A nanobody against a Phyllobacterium DUF6894 protein

The target is a DUF6894 domain-containing protein from Phyllobacterium, and the sequence used may be one domain of it. Its site combines a helix, strands and neighbouring loops, with many acidic side chains around a hydrophobic patch. The binder is a 120-residue nanobody that meets this surface mainly through its CDR1 and CDR3 loops. All structures here are computed, and every effect on binding is a calculated prediction rather than a measurement.

Target sequence: MPLFRFVFDEGEGLDAITPIAFPDHEAAIDAAHKAAKESLIDAVIEGYDPTTWVVRIYNEPGELLKTIFVSDLLRTKTE

Starting nanobody: QVKLQQSGGGLVQPGGSLRLSCAASESFFRVIYMGWYRQAPGNQRELVATITRLGDTNYADSVKGRFTISRDNAKNTVYLQMNNLEPGDTAVYYCNLLKRFFSDFPEDYWGQGTQVTVSS

Computed backbone of the complex, before any changes:
């Protein structure tokens, strides 16, 4: 399975985890959405302001596949 | 990568006290558990004490009432206060923290170890 890199950009710091294998980039992007949701939860528990935070996901060669803004999880969507 | 730097060990007489420190290179954000483990020669590493990010503590039966785990989030430091030390407490003590970015992908970090020797 191909490897993907998650980078958490939380203002003044970047935090990256060990590359993770997923079946394809769509599965990795779905996991990145989950990671952004959990970052919001962690921020609330620990008392941080996550409004500028992003989660970026890269493929193994280092190509950016998606940027997910944590602030998008704070909006109420109306259709 | 979180780096953990331990200090505070040494030689002490039975009944004495020591305070171990473990300073992290980063804040405790996303750290869901912190702990102290110990390993005597010829033995498996054993859990001594844990503290959760919400402040819940747990202790091995052999150290309850004598040891206290605590943390200072402003200093990125976790402590183990060891009172009424016994020769059986002699071991290398390791601090550990568990950082979790999302549910299925925790990462463990370990300190370098601190020798504690209790001898009469």
């Amino acid at each position: 399975m191909p490897l993907f890199r998650f980078v958490f950009d939380e203002g003044e710091g970047l935090d990256a985890i060990t590359p993770i294998a997923f079946p394809d980039h769509e599965a990795a992007i779905d996991a990145a959405h989950k990671a952004a949701k959990e970052s919001l939860i962690d921020a609330v528990i620990e008392g941080y302001d996550p409004t500028t935070w992003v989660v970026r996901i890269y493929n193994e060669p280092g190509e950016l596949l998606k940027t997910i803004f944590v602030s998008d999880l704070l909006r109420t969507k109306t259709e | 990568q979180v780096k953990l730097q331990q200090s505070g060990g040494g030689l002490v007489q039975p009944g004495g006290s020591l305070r171990l420190s473990c300073a992290a290179s980063e804040s405790f954000f996303r750290v869901i558990y912190m702990g102290w483990y110990r390993q005597a020669p010829g033995n498996q590493r054993e859990l001594v004490a844990t503290i959760t990010r919400l402040g819940d503590t747990n202790y091995a039966d052999s150290v309850k009432g004598r040891f206290t785990i605590s943390r200072d989030n402003a200093k990125n430091t976790v402590y183990l206060q060891m009172n009424n030390l016994e020769p059986g407490d002699t071991a290398v003590y390791y601090c550990n923290l568990l950082k979790r970015f999302f549910s299925d992908f925790p990462e463990d970090y370990w300190g370098q170890g601190t020798q504690v020797t209790v001898s009469s």

Residues are numbered sequentially along each chain, without an antibody numbering scheme. Every substitution is in the binder, and each trial is made on, and compared with, the best design so far.

Trial 1. CDR3 takes tyrosine in place of Phe101, tyrosine in place of Phe105 and alanine in place of Pro106. Phe101 lies against the target's Phe8, Asp15 and Ile17, Phe105 against its Ile20 and Phe22, and Pro106 has no lasting contact. The variant ranks better, and all three substitutions carry forward. Tyr101 keeps the old packing and adds a hydrogen bond to target Asp15, while Tyr105 rests on target Ile17 and Ile20. The new bond is a plausible source of the gain, though the substitutions are not separated.

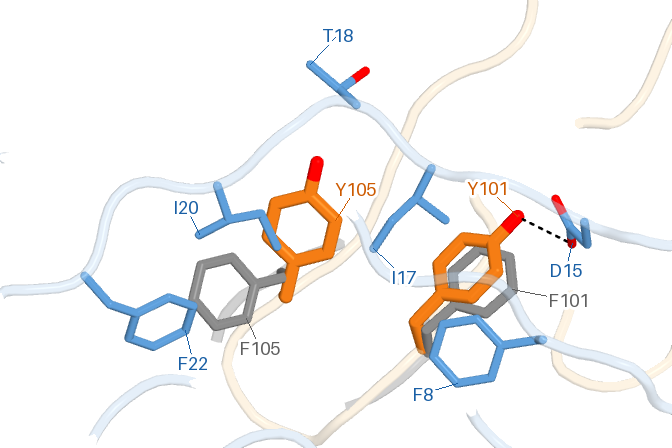
Tyrosine in place of Phe101 and Phe105 near target Phe8, Asp15, Ile17 and Ile20, with old side chains gray, new ones orange and target residues blue. Only one of the repeated predictions is pictured each time, with dashes for its possible hydrogen bonds; some don't hold up in repeat predictions, and the text doesn't count them.

Trial 2. The substitutions are leucine in place of Ser27, glycine in place of Arg100 and arginine in place of Tyr105. Ser27 hydrogen-bonds to the target's Glu12, Arg100 forms salt bridges with its Glu38 and Asp42, and Tyr105 covers its Ile17 and Ile20. The predicted effect is strongly negative, and no reliable binding arrangement emerges. Removing polar partners while putting a charge on a hydrophobic surface offers several possible causes.

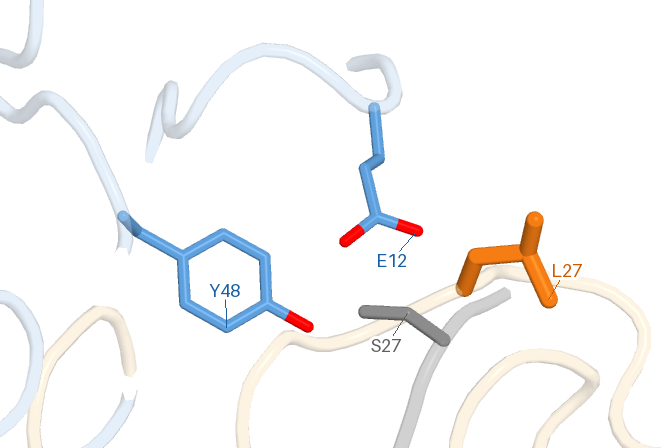
Leucine in place of Ser27, overlaid on the earlier design's pose, near target Glu12 and Tyr48.

Trial 3. Aspartate goes in place of Leu54 in CDR2, and lysine in place of Leu98 in CDR3. Neither leucine holds a steady contact with the target. This design ranks better and becomes the best design so far. The new residues make no steady contact either, so the contacts leave the gain unexplained.

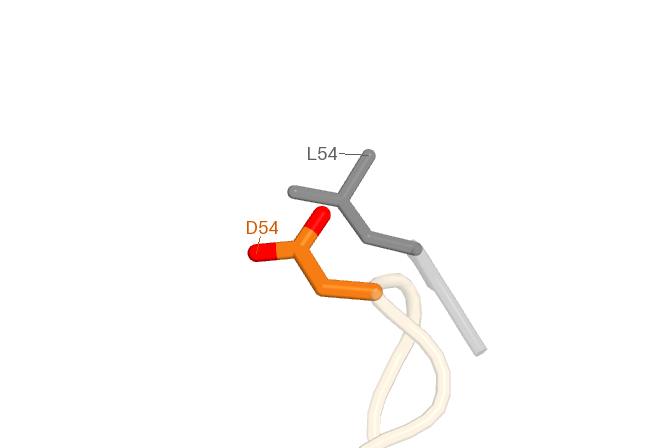
Aspartate in place of Leu54, with no target residue close enough to draw.

Trial 4. This trial has arginine in place of Tyr101 and isoleucine in place of Tyr105. Tyr101 packs on the target's Phe8, Asp15 and Ile17 and hydrogen-bonds to that aspartate, while Tyr105 touches its Ile17 and Ile20. The pair ranks worse. Arg101 forms salt bridges with target Glu10 and Asp15, but the binder's Arg30 loses its own bridge to Glu10, and Ile105 reaches only target Ile20. The new charge pairs apparently fail to make up for the lost rings.

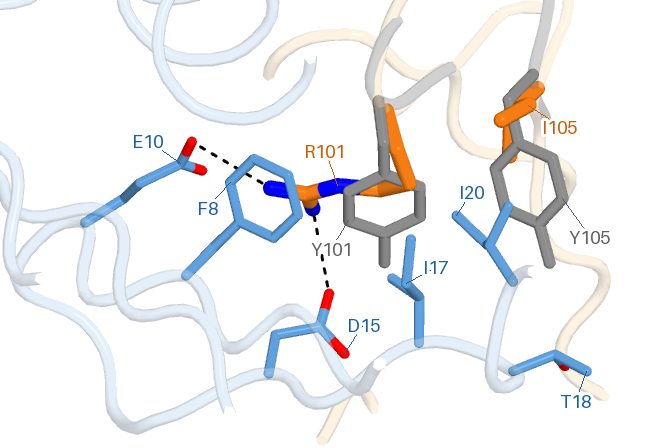
Arginine in place of Tyr101 and isoleucine in place of Tyr105, with target Phe8, Glu10, Asp15, Ile17 and Ile20.

Trial 5. CDR1 receives lysine in place of Glu26, which rests on the target's Glu12 and sits close to the like charges of that residue and target Asp15. The ranking is essentially unchanged, and the glutamate stays. Lys26 still touches Glu12 and hydrogen-bonds to the backbone of target Leu14, but forms no salt bridge. The apparent repulsion probably costs little, perhaps because water screens it.

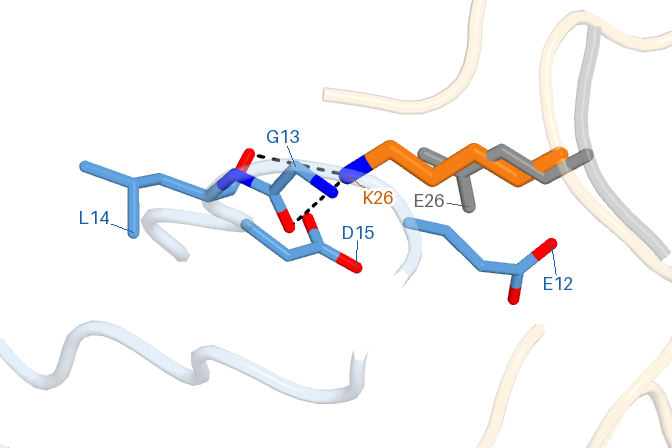
Lysine in place of Glu26 beside target Glu12, Gly13, Leu14 and Asp15.

Trial 6. The variant carries tyrosine in place of Phe28, lysine in place of Arg30 and aspartate in place of Glu107. Phe28 only grazes target Glu46. Arg30 forms a salt bridge with the target's Glu10 and also contacts its Ser39, Asp42 and Glu46, while Glu107 packs on its Ile17 and hydrogen-bonds to the side chain and backbone of its Thr18. Together they rank far worse. Tyr28 remains marginal, Lys30 keeps only the salt bridge, and Asp107 loses steady contact, probably because it is too short. Chemically similar residues need not reach the same partners.

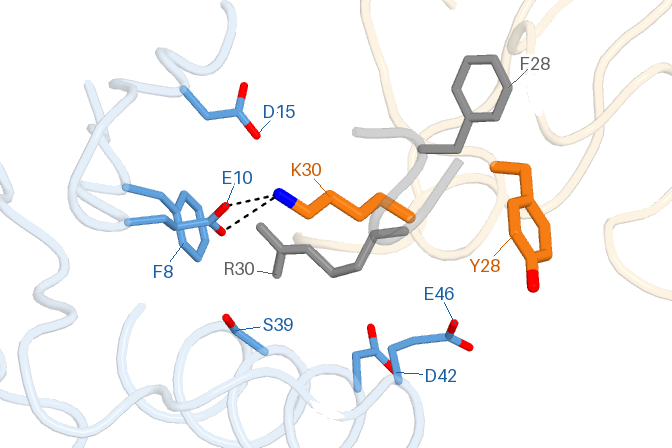
Lysine in place of Arg30 and tyrosine in place of Phe28, with target Glu10, Ser39, Asp42 and Glu46.

Trial 7. The only substitution is isoleucine in place of Phe29, whose ring lies among the target's Asp42, Ala43, Glu46, Tyr48 and Trp53. Its predicted effect is negative. Ile29 keeps Asp42 and the aromatic neighbours but no longer reaches Ala43 or Glu46. A broad, flat ring seems to fill this recess more fully than a smaller branched chain.

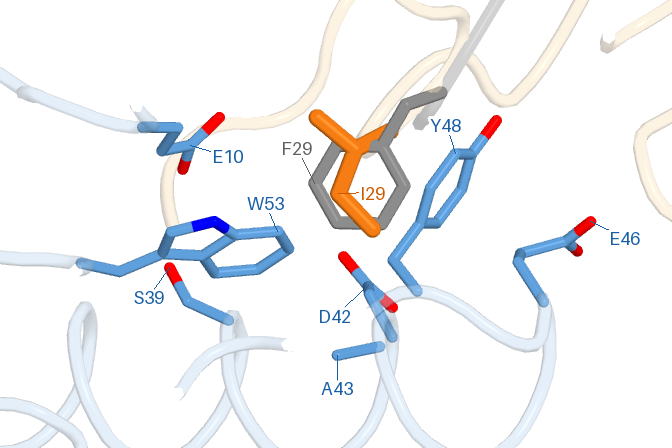
Isoleucine in place of Phe29 among target Asp42, Ala43, Glu46, Tyr48 and Trp53.

Trial 8. Leucine goes in place of both Phe28, which brushes target Glu46, and Arg100, which pairs with target Glu38 and Asp42. The result ranks far worse. The binder adopts a different pose, in which neither leucine has a steady contact. Losing the arginine is the likelier cause, since leucine cannot pair with the acids on the target's helix.

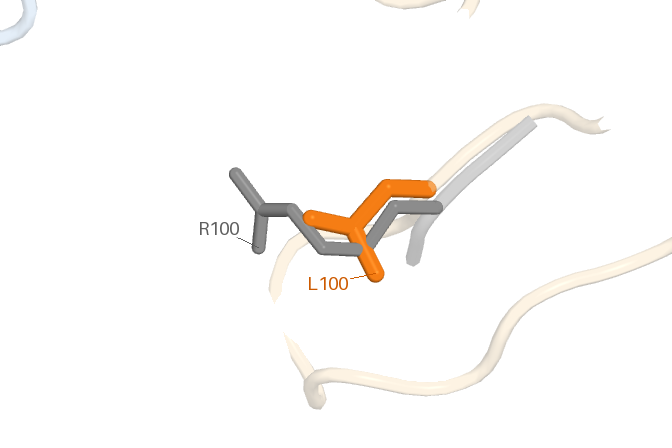
Leucine in place of Arg100, with the old binder overlaid on the new pose and no target residue near enough to draw.

Trial 9. Here lysine stands in place of Phe28, again removing the ring that skims target Glu46. The predicted effect is neutral, and the substitution is not kept. Lys28 only brushes the target's Glu46 and Tyr48. This position appears peripheral, which strengthens the case against losing Arg100 in trial 8.

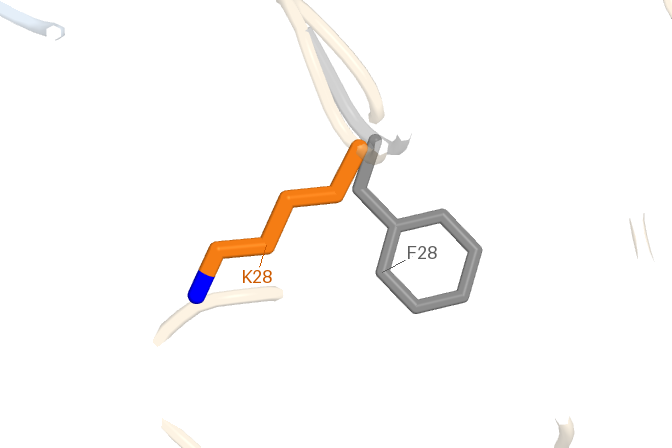
Lysine in place of Phe28, with no target residue within drawing range.

Trial 10. CDR1 takes asparagine in place of Arg30, which pairs with the target's Glu10, hydrogen-bonds to its Ser39 and packs on its Asp42. The design ranks better, and Asn30 carries forward. It hydrogen-bonds to target Asp42 and preserves a backbone hydrogen bond to target Glu46. The binder's Phe29 now also touches the target's Glu10 and Ser39, and the binder's Lys99 takes over the salt bridge to Glu10. The compact amide may leave room for these neighbours while supplying a bond of its own.

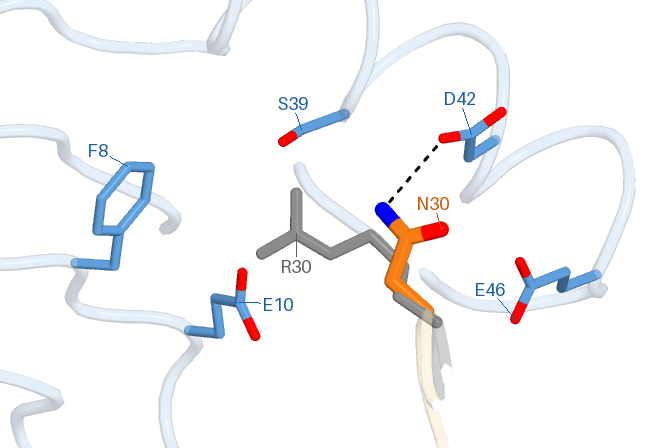
Asparagine in place of Arg30, with target Glu10, Ser39, Asp42 and Glu46.

Trial 11. This trial combines isoleucine in place of Phe29, histidine in place of Asn30 and asparagine in place of Arg53. Phe29 fills the recess by target Tyr48 and Trp53, Asn30 bonds to target Asp42, and Arg53 in CDR2 forms a salt bridge with target Glu46. The predicted effect is negative. His30 hydrogen-bonds to the target's Glu10 and Asp42, but Ile29 covers less, Asn53 has no steady partner, and the binder's Lys99 loses its bridge to Glu10. Ile29 already ranks worse alone, so the share of the other two is uncertain.

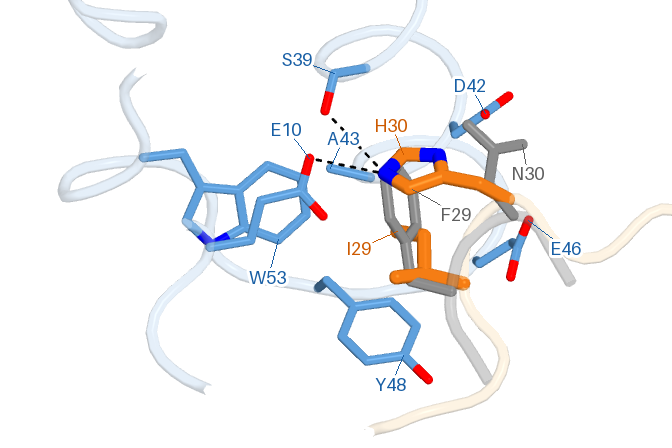
Isoleucine in place of Phe29 and histidine in place of Asn30, with target Glu10, Asp42, Tyr48 and Trp53.

Trial 12. The substitutions are asparagine in place of Phe29, the ring beside target Tyr48 and Trp53, and aspartate in place of Arg53, the partner of target Glu46. This variant ranks far worse and cannot be placed on the target with confidence. A small amide probably leaves the recess underfilled, and the aspartate may turn attraction into repulsion.

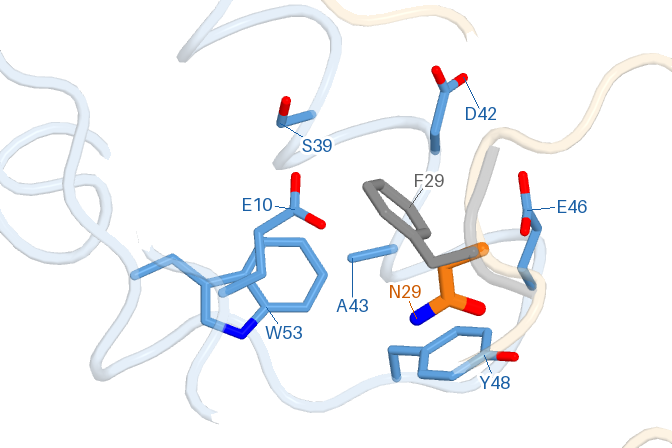
Asparagine in place of Phe29, overlaid on the earlier design's pose, near target Ala43, Glu46, Tyr48 and Trp53.

Trial 13. Phenylalanine goes in place of Tyr105, which lies on target Ile17 and Ile20, restoring the starting residue. The predicted effect is positive, making this the best design so far. Phe105 packs only on target Ile20, and the binder's Ser103 trades a side-chain hydrogen bond to target Glu38 for one to target Lys34. The tyrosine hydroxyl had no bonding partner on the target, so a plain ring may suit this hydrophobic spot better. Tyr105 may therefore have contributed nothing to the gain in trial 1.

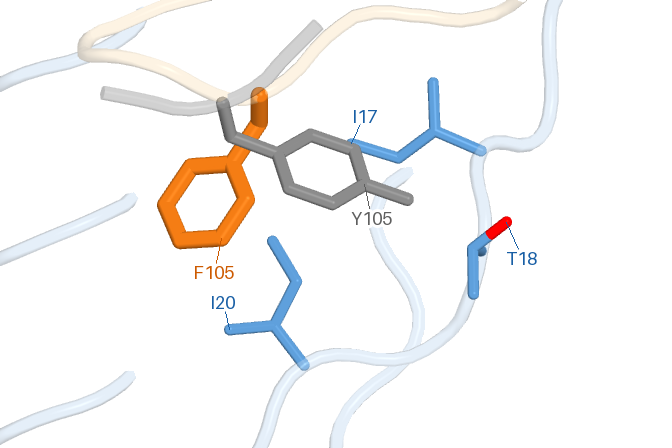
Phenylalanine in place of Tyr105 beside target Ile17, Thr18 and Ile20.

Trial 14. CDR3 receives leucine in place of Phe102, tyrosine in place of Phe105 and aspartate in place of Glu107. Phe102 nestles among the target's Phe6, Phe8, Ile20, Ala35 and Glu38, Phe105 touches its Ile20, and Glu107 bonds to its Thr18. The combination ranks far worse. Leu102 reaches target Ala31 but loses Ala35 and Glu38, Tyr105 stays on Ile20, and Asp107 again falls out of contact. A less complete fit in the pocket and the lost Thr18 bonds probably add to the cost of undoing trial 13.

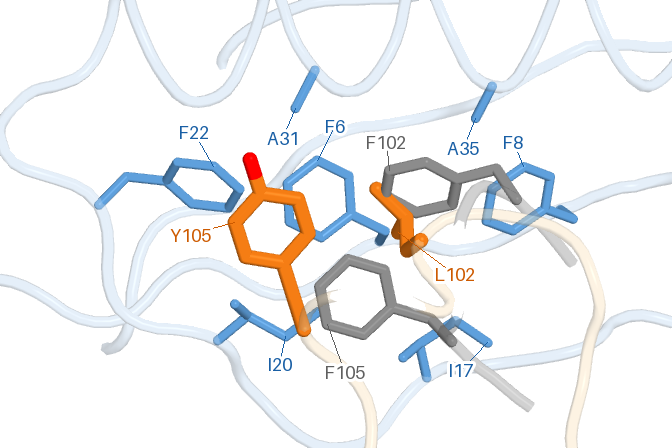
Leucine in place of Phe102 and tyrosine in place of Phe105, with target Phe6, Phe8, Ile20, Ala31 and Ala35.

Trial 15. The variant has arginine in place of Ser27 and histidine in place of Arg100. Ser27 bonds to the target's Glu12 and touches its Tyr48, while Arg100 bridges its Glu38 and Asp42. The predicted effect is large and negative. Arg27 makes only glancing contacts, His100 just brushes Glu38, and the binder's Gln1 loses its hold on target Asp15 and Ala16. Arginine may be too bulky at 27, and histidine too short and weakly charged at 100.

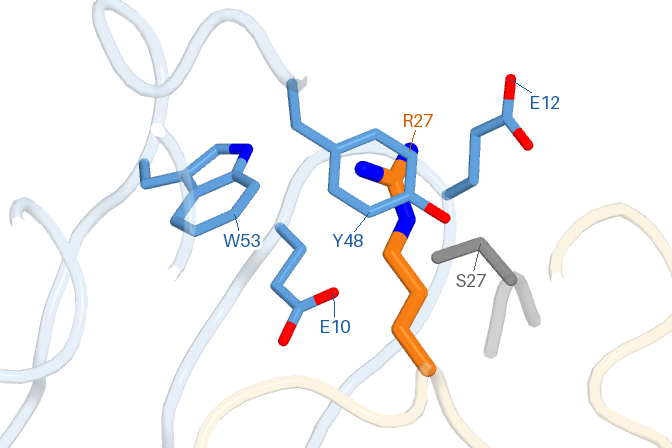
Arginine in place of Ser27 near target Glu10, Glu12, Tyr48 and Trp53.

Trial 16. Serine goes in place of Phe28, which skims target Glu46 and Tyr48, and valine in place of Phe102, which occupies the pocket by target Phe6 and Phe8. The design ranks far worse, with no dependable model of the complex. Since position 28 tolerates lysine, the likelier cause is that valine leaves much of the pocket empty.

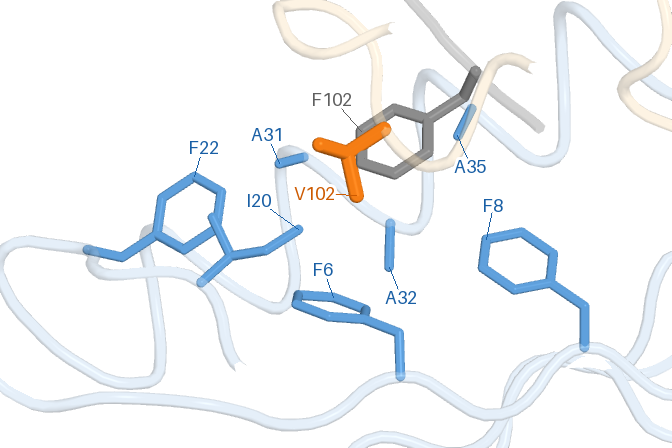
Valine in place of Phe102, with target Phe6, Phe8, Ile20 and Ala35.

Trial 17. This trial puts glutamate in place of Arg100, methionine in place of Tyr101 and alanine in place of Ser103. Arg100 pairs with the target's Glu38 and Asp42, Tyr101 covers its Phe8 and Ile17 and bonds to its Asp15, and Ser103 bonds to its Lys34 and Glu38. The predicted effect is strongly negative, and the binder finds no convincing pose. Charge reversal beside the helix acids is an obvious suspect, although the lost ring and hydroxyls may also matter.

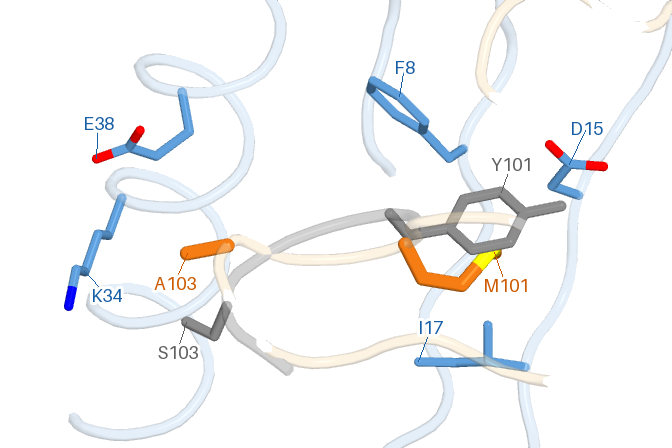
Methionine in place of Tyr101 and alanine in place of Ser103, with target Phe8, Asp15, Ile17, Lys34 and Glu38.

Trial 18. Arginine in place of Tyr101 is now tested alone, replacing the ring that lies on target Phe8 and Ile17 and bonds to target Asp15. It ranks far worse. Arg101 again forms salt bridges with the target's Glu10 and Asp15, while the binder's Gln1 loses its contacts with target Asp15 and Ala16. The binder's Lys99 already serves both acids, so another positive charge may add little while giving up the ring's fit.

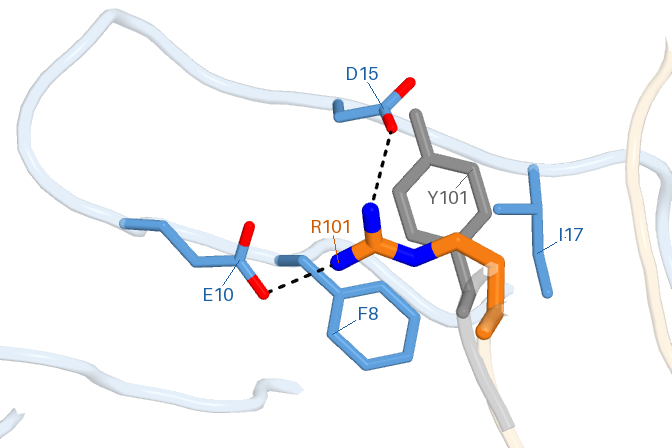
Arginine in place of Tyr101, with target Phe8, Glu10, Asp15 and Ile17.

Trial 19. The substitutions are glutamine in place of Ser27, which bonds to target Glu12, and tyrosine in place of Phe102, which sits against the target's Phe6, Phe8, Ile20 and Ala35. The pair ranks far worse, and its placement on the target is unresolved. The added hydroxyl may not fit the largely nonpolar pocket, or glutamine may crowd the target's loop.

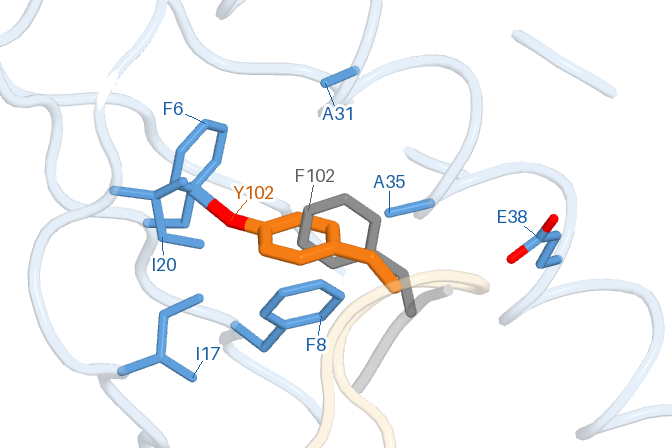
Tyrosine in place of Phe102, with target Phe6, Phe8, Ile20, Ala35 and Glu38.

The best design overall comes from trial 13. It ranks far better than the start, and its interface is predicted with confidence. It retains Asn30, Asp54, Lys98, Tyr101 and Ala106 as substitutions.

Final nanobody: QVKLQQSGGGLVQPGGSLRLSCAASESFFNVIYMGWYRQAPGNQRELVATITRDGDTNYADSVKGRFTISRDNAKNTVYLQMNNLEPGDTAVYYCNLKKRYFSDFAEDYWGQGTQVTVSS

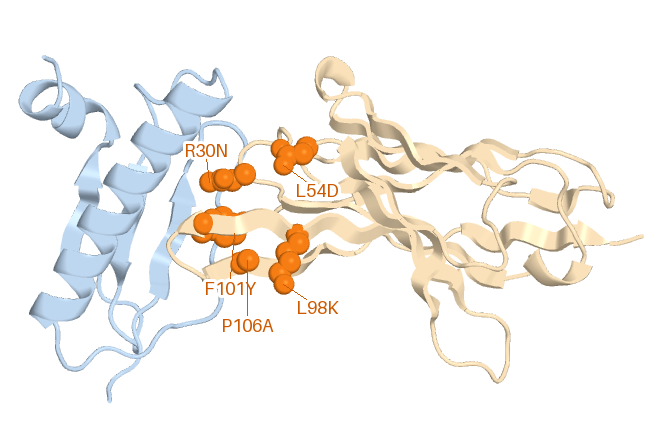
The whole final complex, with the target pale blue, the binder pale orange and side chains that differ from the start as orange spheres.

Against this target, the predictions favor aromatic rings at binder positions 29, 101, 102 and 105. Phenylalanine suits 29, beside target Tyr48 and Trp53, and 105, on target Ile20. Tyrosine at 101 combines packing on target Phe8 and Ile17 with a bond to target Asp15. Phenylalanine also appears to suit the pocket at 102, though its replacements are only tested alongside other substitutions.

Around these rings, the predictions favor polar groups of the right length. The binder's Asn30 bonds to target Asp42, and its Lys99, never varied, pairs with target Glu10 and Asp15. On the evidence of combined substitutions, the binder should also keep Arg100 for target Glu38 and Asp42, Arg53 for target Glu46, a small Ser27 for target Glu12 and the long Glu107 for target Thr18. The predictions argue against shrinking the rings, shortening Glu107 or removing the charge at 100. Positive charge is no general remedy for this acidic site: it makes little predicted difference at binder positions 26 and 28, and ranks far worse in place of Tyr101.